# Substitutions in a minibinder directed at a clostridial SWIM-type domain

The target is a SWIM-type domain-containing protein from Clostridium, and the sequence used may represent a single domain of it. The binder is a helical minibinder of 93 residues.

Target sequence: MKYDDFPYYLKYNNEEIQCHVFRWDNTLRAKCKYKNTLVECTCSYRKYLKDMSIIETMIKRHLKTIDEKGEEFYQHYKLKELMEILKS

Starting binder sequence: NKELKKLIEKLEKAIKSRSKDSRKEIKKILMKLAKVLKSKKEYLKKKASKGNKKKITVLEELFNILRFIAKNIKEDGNKELVEAVIEVLKLLV

Folding the sequences together gives this model.
């Protein structure tokens, strides 16, 4: 089943987080607004077909980082990832 | 990339100034940069074949970061965060 055209609701720390999952080729992209941050993360569609829980695990890791380190730290973290992508 | 390079230069000057008005100027520049990145992303998506996916992802995520900073700008500055944004923007051009 595709998630790429549907809203996705995730339970996290007694909150229900509204997410959207989009598919582009072999990439699934999840978008969730959490506090003042738009969380975006991606995973392989092929890997998702083997283990559908990877979307939830991936999103929760990002949300946990925001809770533990703060939203500004999260932006720095994302910028470091973008630097690595552009340098590769 | 001409407009993007000009905006990056303006942003660099604004963060070094750190006058009372620099916070408002930084926010203005960040909003302009966000618009430029969004337009560039949409252009690549429209013309895009398979090879533009990485760049489209970078543009989208950077757009969201710029908006975050602009909406949550602080008086002592997000100087470190803005400097990191500038580093990413320079690699993009």
């Amino acid at each position: 089943m595709k998630y790429d055209d549907f809203p996705y609701y995730l339970k996290y720390n007694n909150e229900e987080i509204q997410c959207h999952v989009f598919r582009w080729d072999n990439t699934l992209r999840a978008k969730c607004k959490y506090k003042n941050t738009l969380v975006e993360c991606t995973c392989s569609y092929r890997k998702y077909l083997k283990d559908m829980s990877i979307i939830e695990t991936m999103i929760k890791r990002h949300l946990k980082t925001i809770d533990e380190k703060g939203e500004e730290f999260y932006q720095h973290y994302k910028l470091k990832e973008l630097m690595e992508i552009l340098k590769s | 990339n001409k407009e993007l390079k000009k905006l990056i230069e303006k942003l660099e000057k604004a963060i070094k100034s750190r006058s009372k008005d620099s916070r408002k100027e930084i926010k203005k520049i960040l909003m302009k940069l966000a618009k430029v990145l969004k337009s560039k992303k949409e252009y690549l998506k429209k013309k895009a074949s398979k090879g533009n996916k990485k760049k489209i992802t970078v543009l989208e995520e950077l757009f969201n970061i710029l908006r975050f900073i602009a909406k949550n700008i602080k008086e002592d500055g997000n100087k470190e965060l803005v400097e990191a944004v500038i580093e990413v923007l320079k690699l993009l051009v």

The site has two parts. One is formed by strands and adjoining loops, including target residues Trp24, Arg29, Lys31 and Glu40. The other is a helical stretch from Glu71 to Lys87, where Leu79, Leu82, Met83 and Leu86 lie among polar and charged neighbors. The binder meets both mainly through helices 3 and 4.

All structures and binding effects described here, however plausible, are computed and not measured. Each design is compared with the baseline, the best design up to that point, and substitutions always refer to the binder.

## p.Asn78Ser

For the binder carrying p.Asn78Ser, predicted association with the target is favored over the baseline. Binder Asn78, in the loop before helix 4, hydrogen-bonds to target Glu72, whereas serine makes no persistent contact. Binder Val58 also loses its packing against target Ile85. These losses do not explain the gain, although they suggest that the hydrogen bond is dispensable. Ser78 is carried forward.

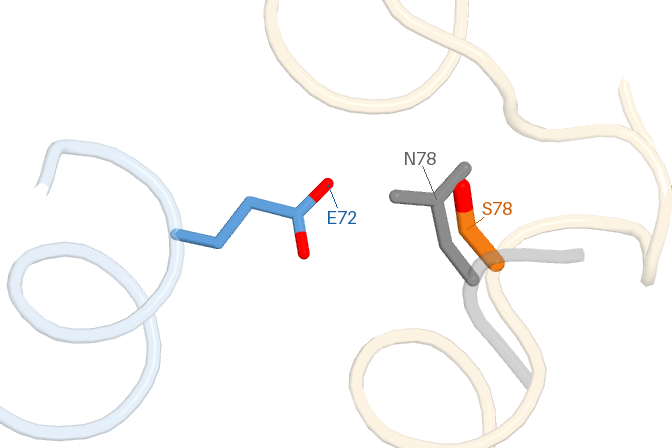
The p.Asn78Ser substitution near target Glu72, with the old side chain in gray, the new one in orange and the target in blue. In every panel, a dashed line is a polar contact in that particular model; the text follows the consensus of the predictions, so the two can differ.

## p.Lys54Val, p.Glu60Tyr and p.Lys74His

If p.Lys54Val, p.Glu60Tyr and p.Lys74His were made together, binding would probably be compromised. In helix 3, Val54 only grazes target Ile85 and lacks the lysine's hydrogen bond to target Ser88. Tyr60 still packs against target Glu40 but gives up salt bridges to target Arg29 and Lys31. In the loop, His74 forfeits the salt bridge to target Glu72. Binder Lys53, Thr57 and Asn64 also lose hydrogen bonds. The removal of charge pairing is a likely cause, but no single substitution can be blamed, and none is kept.

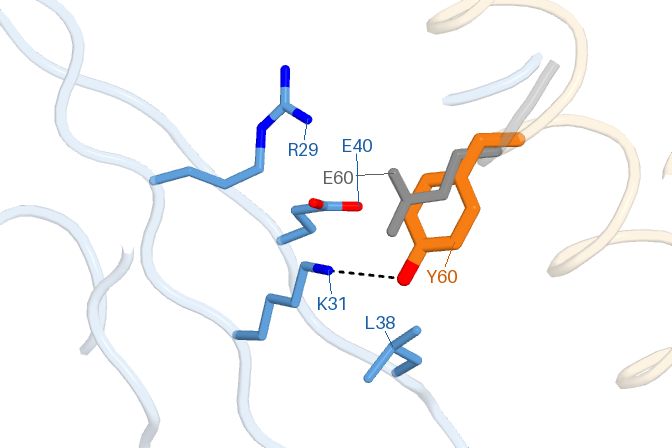
The p.Glu60Tyr substitution with target Arg29, Lys31, Leu38 and Glu40.

## p.Phe68Trp

With p.Phe68Trp introduced, the predicted affinity rises. In helix 3, phenylalanine packs against target Asn36, Glu71 and Gln75. Tryptophan retains the Glu71 and Gln75 contacts, reaches Glu72, and hydrogen-bonds to target Thr37 and the Asn36 backbone. A larger ring bearing an NH donor appears well suited to this polar junction of strands and helix. Binder Glu61, Ile65 and Ala84 gain packing too, although Thr57 loses its hydrogen bond to target Arg29. Trp68 joins the baseline.

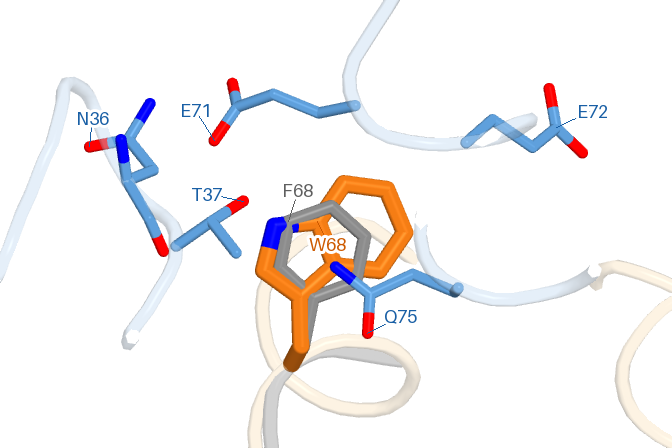
The p.Phe68Trp substitution with target Asn36, Thr37, Glu71, Glu72 and Gln75.

## p.Glu60Asp

For the binder carrying p.Glu60Asp, modeled association is on par with the baseline. In this baseline, Glu60 of helix 3 forms a salt bridge with target Lys31. The shorter aspartate pairs with both Lys31 and Arg29 but remains close to the like charge of target Glu40. Either acid seems adequate, and the baseline is unchanged.

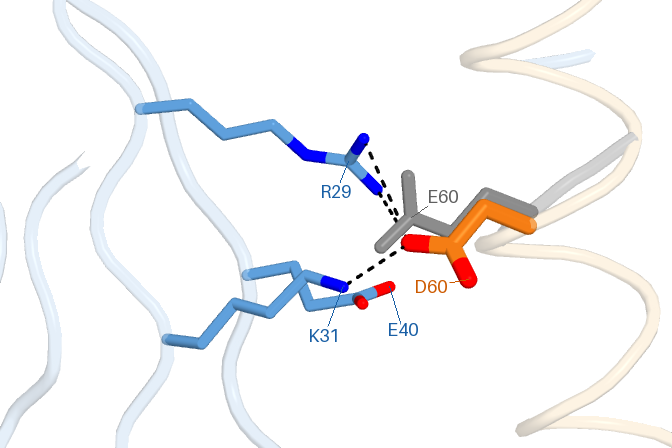
The p.Glu60Asp substitution with target Arg29, Lys31 and Glu40.

## p.Leu37Val

If p.Leu37Val were made, binding would probably be largely untouched. Neither side chain at this helix 2 position contacts the target consistently. Binder Leu62 loses its packing against target Leu82, with no evident penalty. The substitution is not retained.

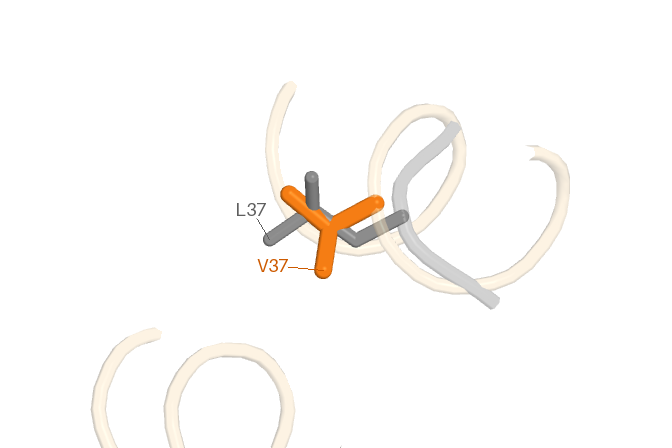
The p.Leu37Val substitution, with no target residue near enough to draw.

## p.Glu61Lys, p.Val85Leu and p.Glu87Lys

With p.Glu61Lys, p.Val85Leu and p.Glu87Lys introduced, the computed affinity falls. Binder Glu61 in helix 3 forms salt bridges with target Arg29 and Lys78, while lysine keeps only the packing against target Leu82. In helix 4, binder Leu85 and Lys87 preserve their predecessors' contacts with target Leu79 and Met83, respectively, though binder Ala84 loses contact with Leu79. The charge reversal at position 61 is the main suspect, but this design cannot isolate it. The baseline stands.

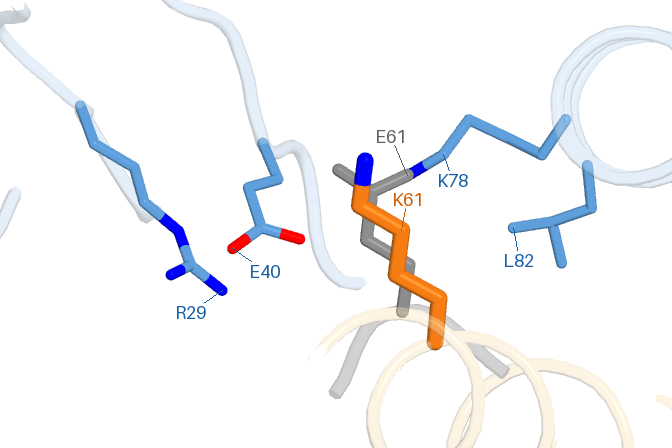
The p.Glu61Lys substitution with target Arg29, Glu40, Lys78 and Leu82.

## p.Glu25Lys

For the binder carrying p.Glu25Lys, predicted association is comparable to the baseline. This helix 2 position has no lasting target contact with either charge, which probably explains the tolerance. The glutamate stays.

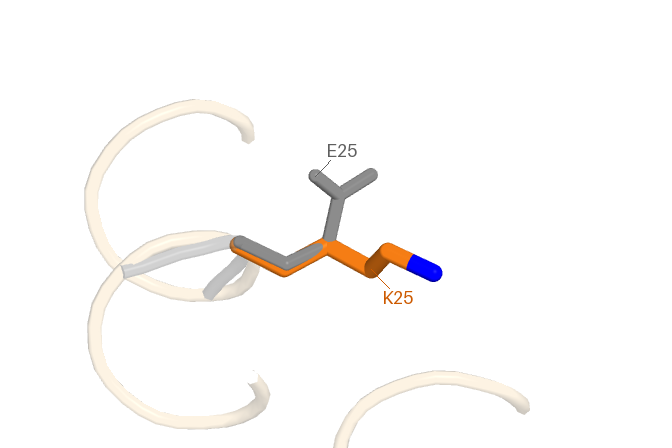
The p.Glu25Lys substitution, with no target residue within drawing range.

## p.Ala84Ile

If p.Ala84Ile were made, binding would probably be little affected. Alanine in helix 4 packs against target Leu79, and isoleucine extends the contact to target His76. There is evidently room for a branched side chain, but filling it brings no clear benefit here, and the baseline is unchanged.

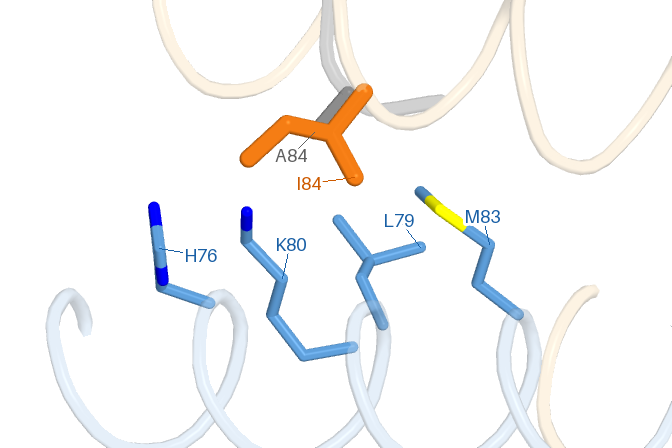
The p.Ala84Ile substitution with target His76, Leu79, Lys80 and Met83.

## p.Ala84Ser

With p.Ala84Ser introduced, the predicted affinity holds steady. Serine touches target Leu79 much as alanine does. Since small, polar and bulkier nonpolar residues fare alike, this position appears permissive. Serine is not adopted.

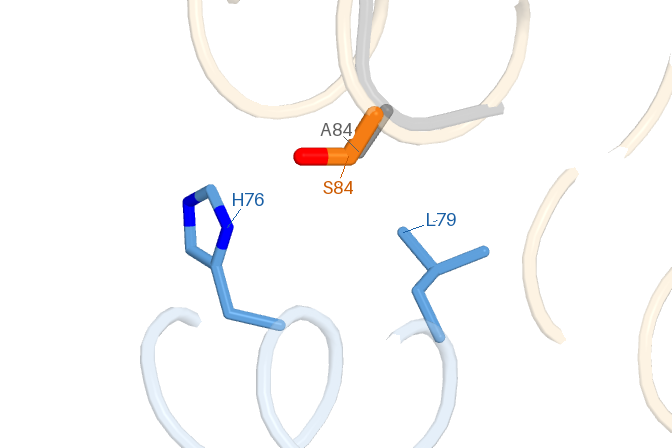
The p.Ala84Ser substitution with target His76 and Leu79.

## p.Glu61Lys

For the binder carrying p.Glu61Lys alone, predicted association is disfavored relative to the baseline. Packing against target Leu82 survives, but the salt bridges to target Arg29 and Lys78 disappear. Relief from the nearby negative charge of target Glu40 apparently cannot compensate. This substitution could thus account for the decline in the earlier combined design, and Glu61 is retained.

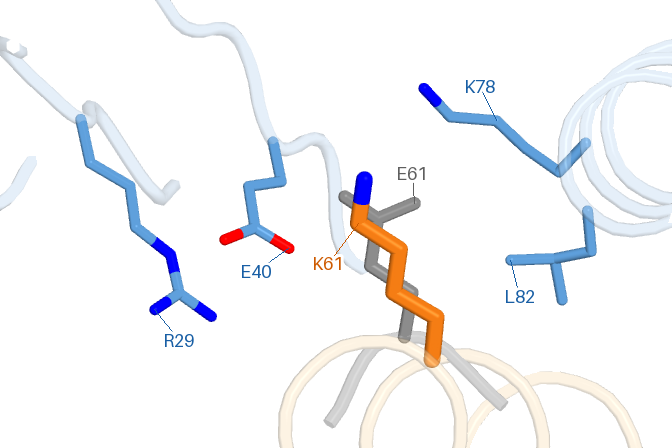
The single p.Glu61Lys substitution with target Arg29, Glu40, Lys78 and Leu82.

## p.Leu81Phe

If p.Leu81Phe were made, binding would probably be compromised. Binder Leu81 in helix 4 packs against target Glu72, Gln75 and His76, and phenylalanine adds Leu79. However, binder Trp68 loses its hydrogen bond to target Thr37, Lys74 its salt bridge to target Glu72, and Glu61 its packing against target Glu40. The rigid ring may gain its contact by displacing its neighbors. Leucine is kept.

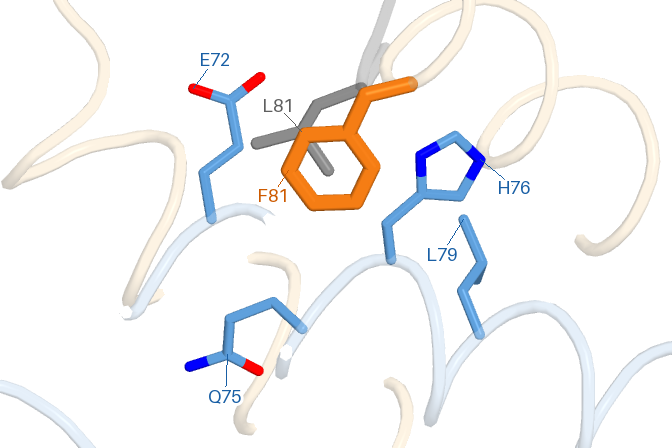
The p.Leu81Phe substitution with target Glu72, Gln75, His76 and Leu79.

## p.Glu60Asp, p.Glu87Lys and p.Leu91Ile

With p.Glu60Asp, p.Glu87Lys and p.Leu91Ile introduced, the modeled affinity stays about level. Asp60 again pairs with target Arg29 as well as Lys31, and binder Lys54 gains a hydrogen bond to the target Ser88 backbone. In helix 4, binder Lys87 now only brushes target Met83, while Ile91 keeps target Met83 and Leu86 but loses target Lys87. These shifts may cancel or may each be minor. None is carried forward from this design.

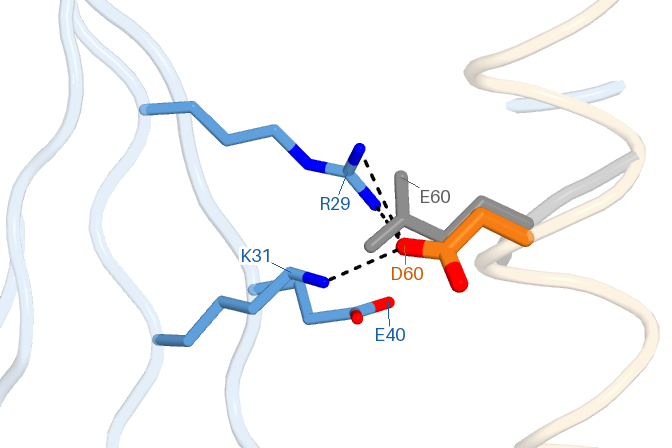
The p.Glu60Asp substitution in this combination, with target Arg29, Lys31 and Glu40.

## p.Ile65Met

For the binder carrying p.Ile65Met, computed association is less favorable than for the baseline. Both side chains pack from helix 3 against target Lys78 and Leu79. With methionine, however, binder Trp68 loses its hydrogen bond to target Thr37, and both Trp68 and binder Leu81 lose packing against target Glu72. The compact, branched isoleucine may support these neighbors better than a long, flexible chain does. Ile65 remains.

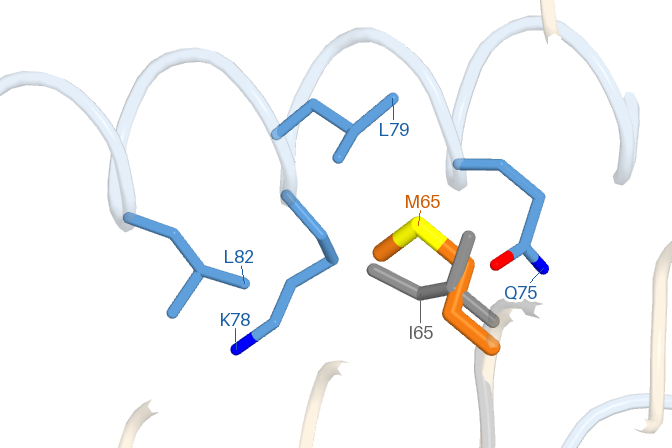
The p.Ile65Met substitution with target Gln75, Lys78, Leu79 and Leu82.

## p.Val58Ala, p.Asn64Met and p.Val88Arg

If p.Val58Ala, p.Asn64Met and p.Val88Arg were made together, binding would probably be severely compromised. In helix 3, Ala58 still touches target Ile85 but no longer reaches Leu86, and Met64 keeps target Leu38 but loses the hydrogen bond to Glu40. In helix 4, Arg88 retains target Leu79 and Met83, adds Leu86 and hydrogen-bonds to the Leu79 backbone, yet it places a charge on a nonpolar patch. Binder Lys54 and Ile56 also lose packing, and Glu61 loses its salt bridge to target Arg29. Any of the substitutions could contribute, and all are discarded.

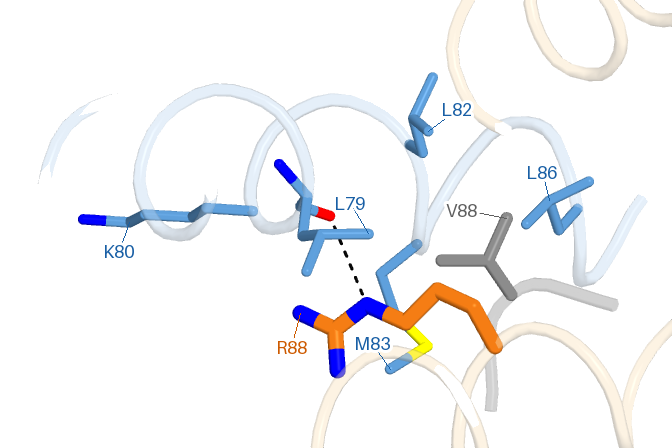
The p.Val88Arg substitution with target Leu79, Lys80, Leu82, Met83 and Leu86.

## p.Thr57Ile, p.Glu60Asp and p.Ala84Ile

With p.Thr57Ile, p.Glu60Asp and p.Ala84Ile introduced, the predicted affinity rises. Thr57 in helix 3 makes only marginal contact with target Arg29, whereas isoleucine packs against it. Asp60 pairs with target Arg29 and Lys31, and Ile84 spans target His76 and Leu79. The gain comes despite binder Val88 losing contact with Leu79 and Glu61 approaching the like charge of target Glu81. Because Asp60 and Ile84 are each neutral alone, Ile57 is a plausible contributor, but it is never tested alone and the effect may need the combination. All three enter the baseline.

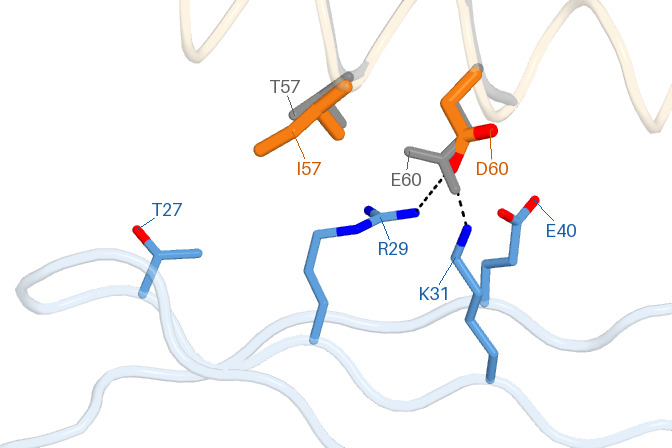
The p.Glu60Asp and p.Thr57Ile substitutions with target Thr27, Arg29, Lys31 and Glu40.

## p.Lys47Glu

For the binder carrying p.Lys47Glu, predicted association is on par with the baseline. Neither residue at this helix 2 position engages the target consistently. Binder Glu61 is no longer close to target Glu81, but no advantage follows. The lysine stays.

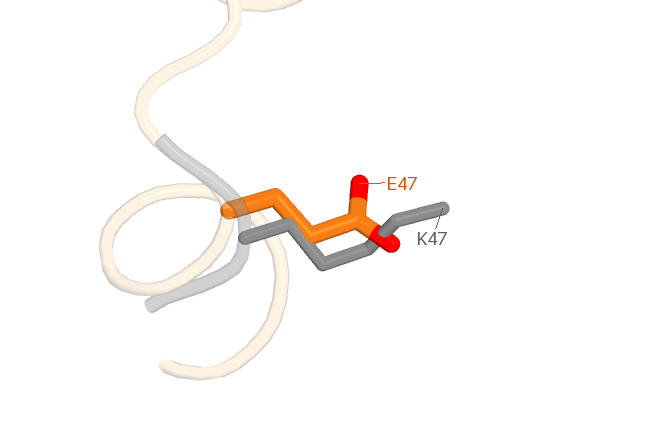
The p.Lys47Glu substitution, with no target residue close enough to show.

## p.Lys45Met

If p.Lys45Met were made, binding would probably be essentially untouched. Position 45 also lies in helix 2, and neither lysine nor methionine has a stable target contact. The baseline is unchanged.

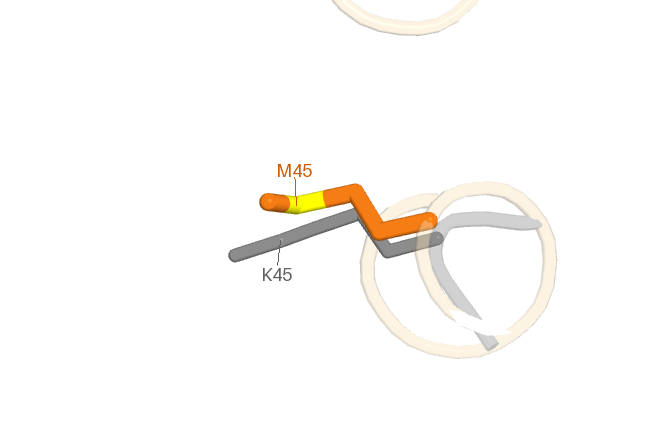
The p.Lys45Met substitution, with no target residue near enough to include.

## The resulting binder

The best design overall carries p.Thr57Ile, p.Glu60Asp, p.Phe68Trp, p.Asn78Ser and p.Ala84Ile. It is predicted to bind far better than the starting design, and its interface is modeled with confidence.

Final binder sequence: NKELKKLIEKLEKAIKSRSKDSRKEIKKILMKLAKVLKSKKEYLKKKASKGNKKKIIVLDELFNILRWIAKNIKEDGSKELVEIVIEVLKLLV

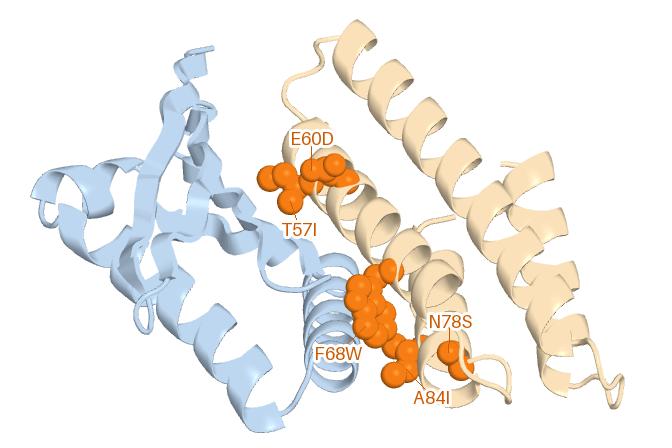
The whole final complex, with the target in pale blue, the binder in pale orange and the side chains that differ from the start as orange spheres.

## What the predictions favor

Along binder helix 3, the predictions favor tryptophan at position 68, where the target offers both packing and hydrogen bonds, and isoleucine over methionine at 65. Position 61 is better acidic than basic, facing target Arg29 and Lys78. Either acid serves at 60, opposite target Arg29 and Lys31, and isoleucine at 57 is supported in combination with Asp60 and Ile84.

Against the target helix, the favored design uses aliphatic residues at binder positions 58, 62, 81, 84, 85, 88 and 91, with leucine preferred to phenylalanine at 81 and latitude at 84. It keeps polar contacts from binder Lys53, Lys54, Asn64 and Lys74, although their individual worth is untested. Serine is preferred to asparagine at binder position 78, for reasons the contacts do not reveal, and the helix 2 substitutions tested make little difference.

The predictions argue against removing salt bridges and against changes in side-chain shape that unsettle Trp68. They also disfavor the combination that trims Val58, removes the Asn64 hydrogen bond and sets arginine against target Leu79, Met83 and Leu86. An added contact is no assurance of better predicted binding, particularly when neighboring contacts are lost to make it.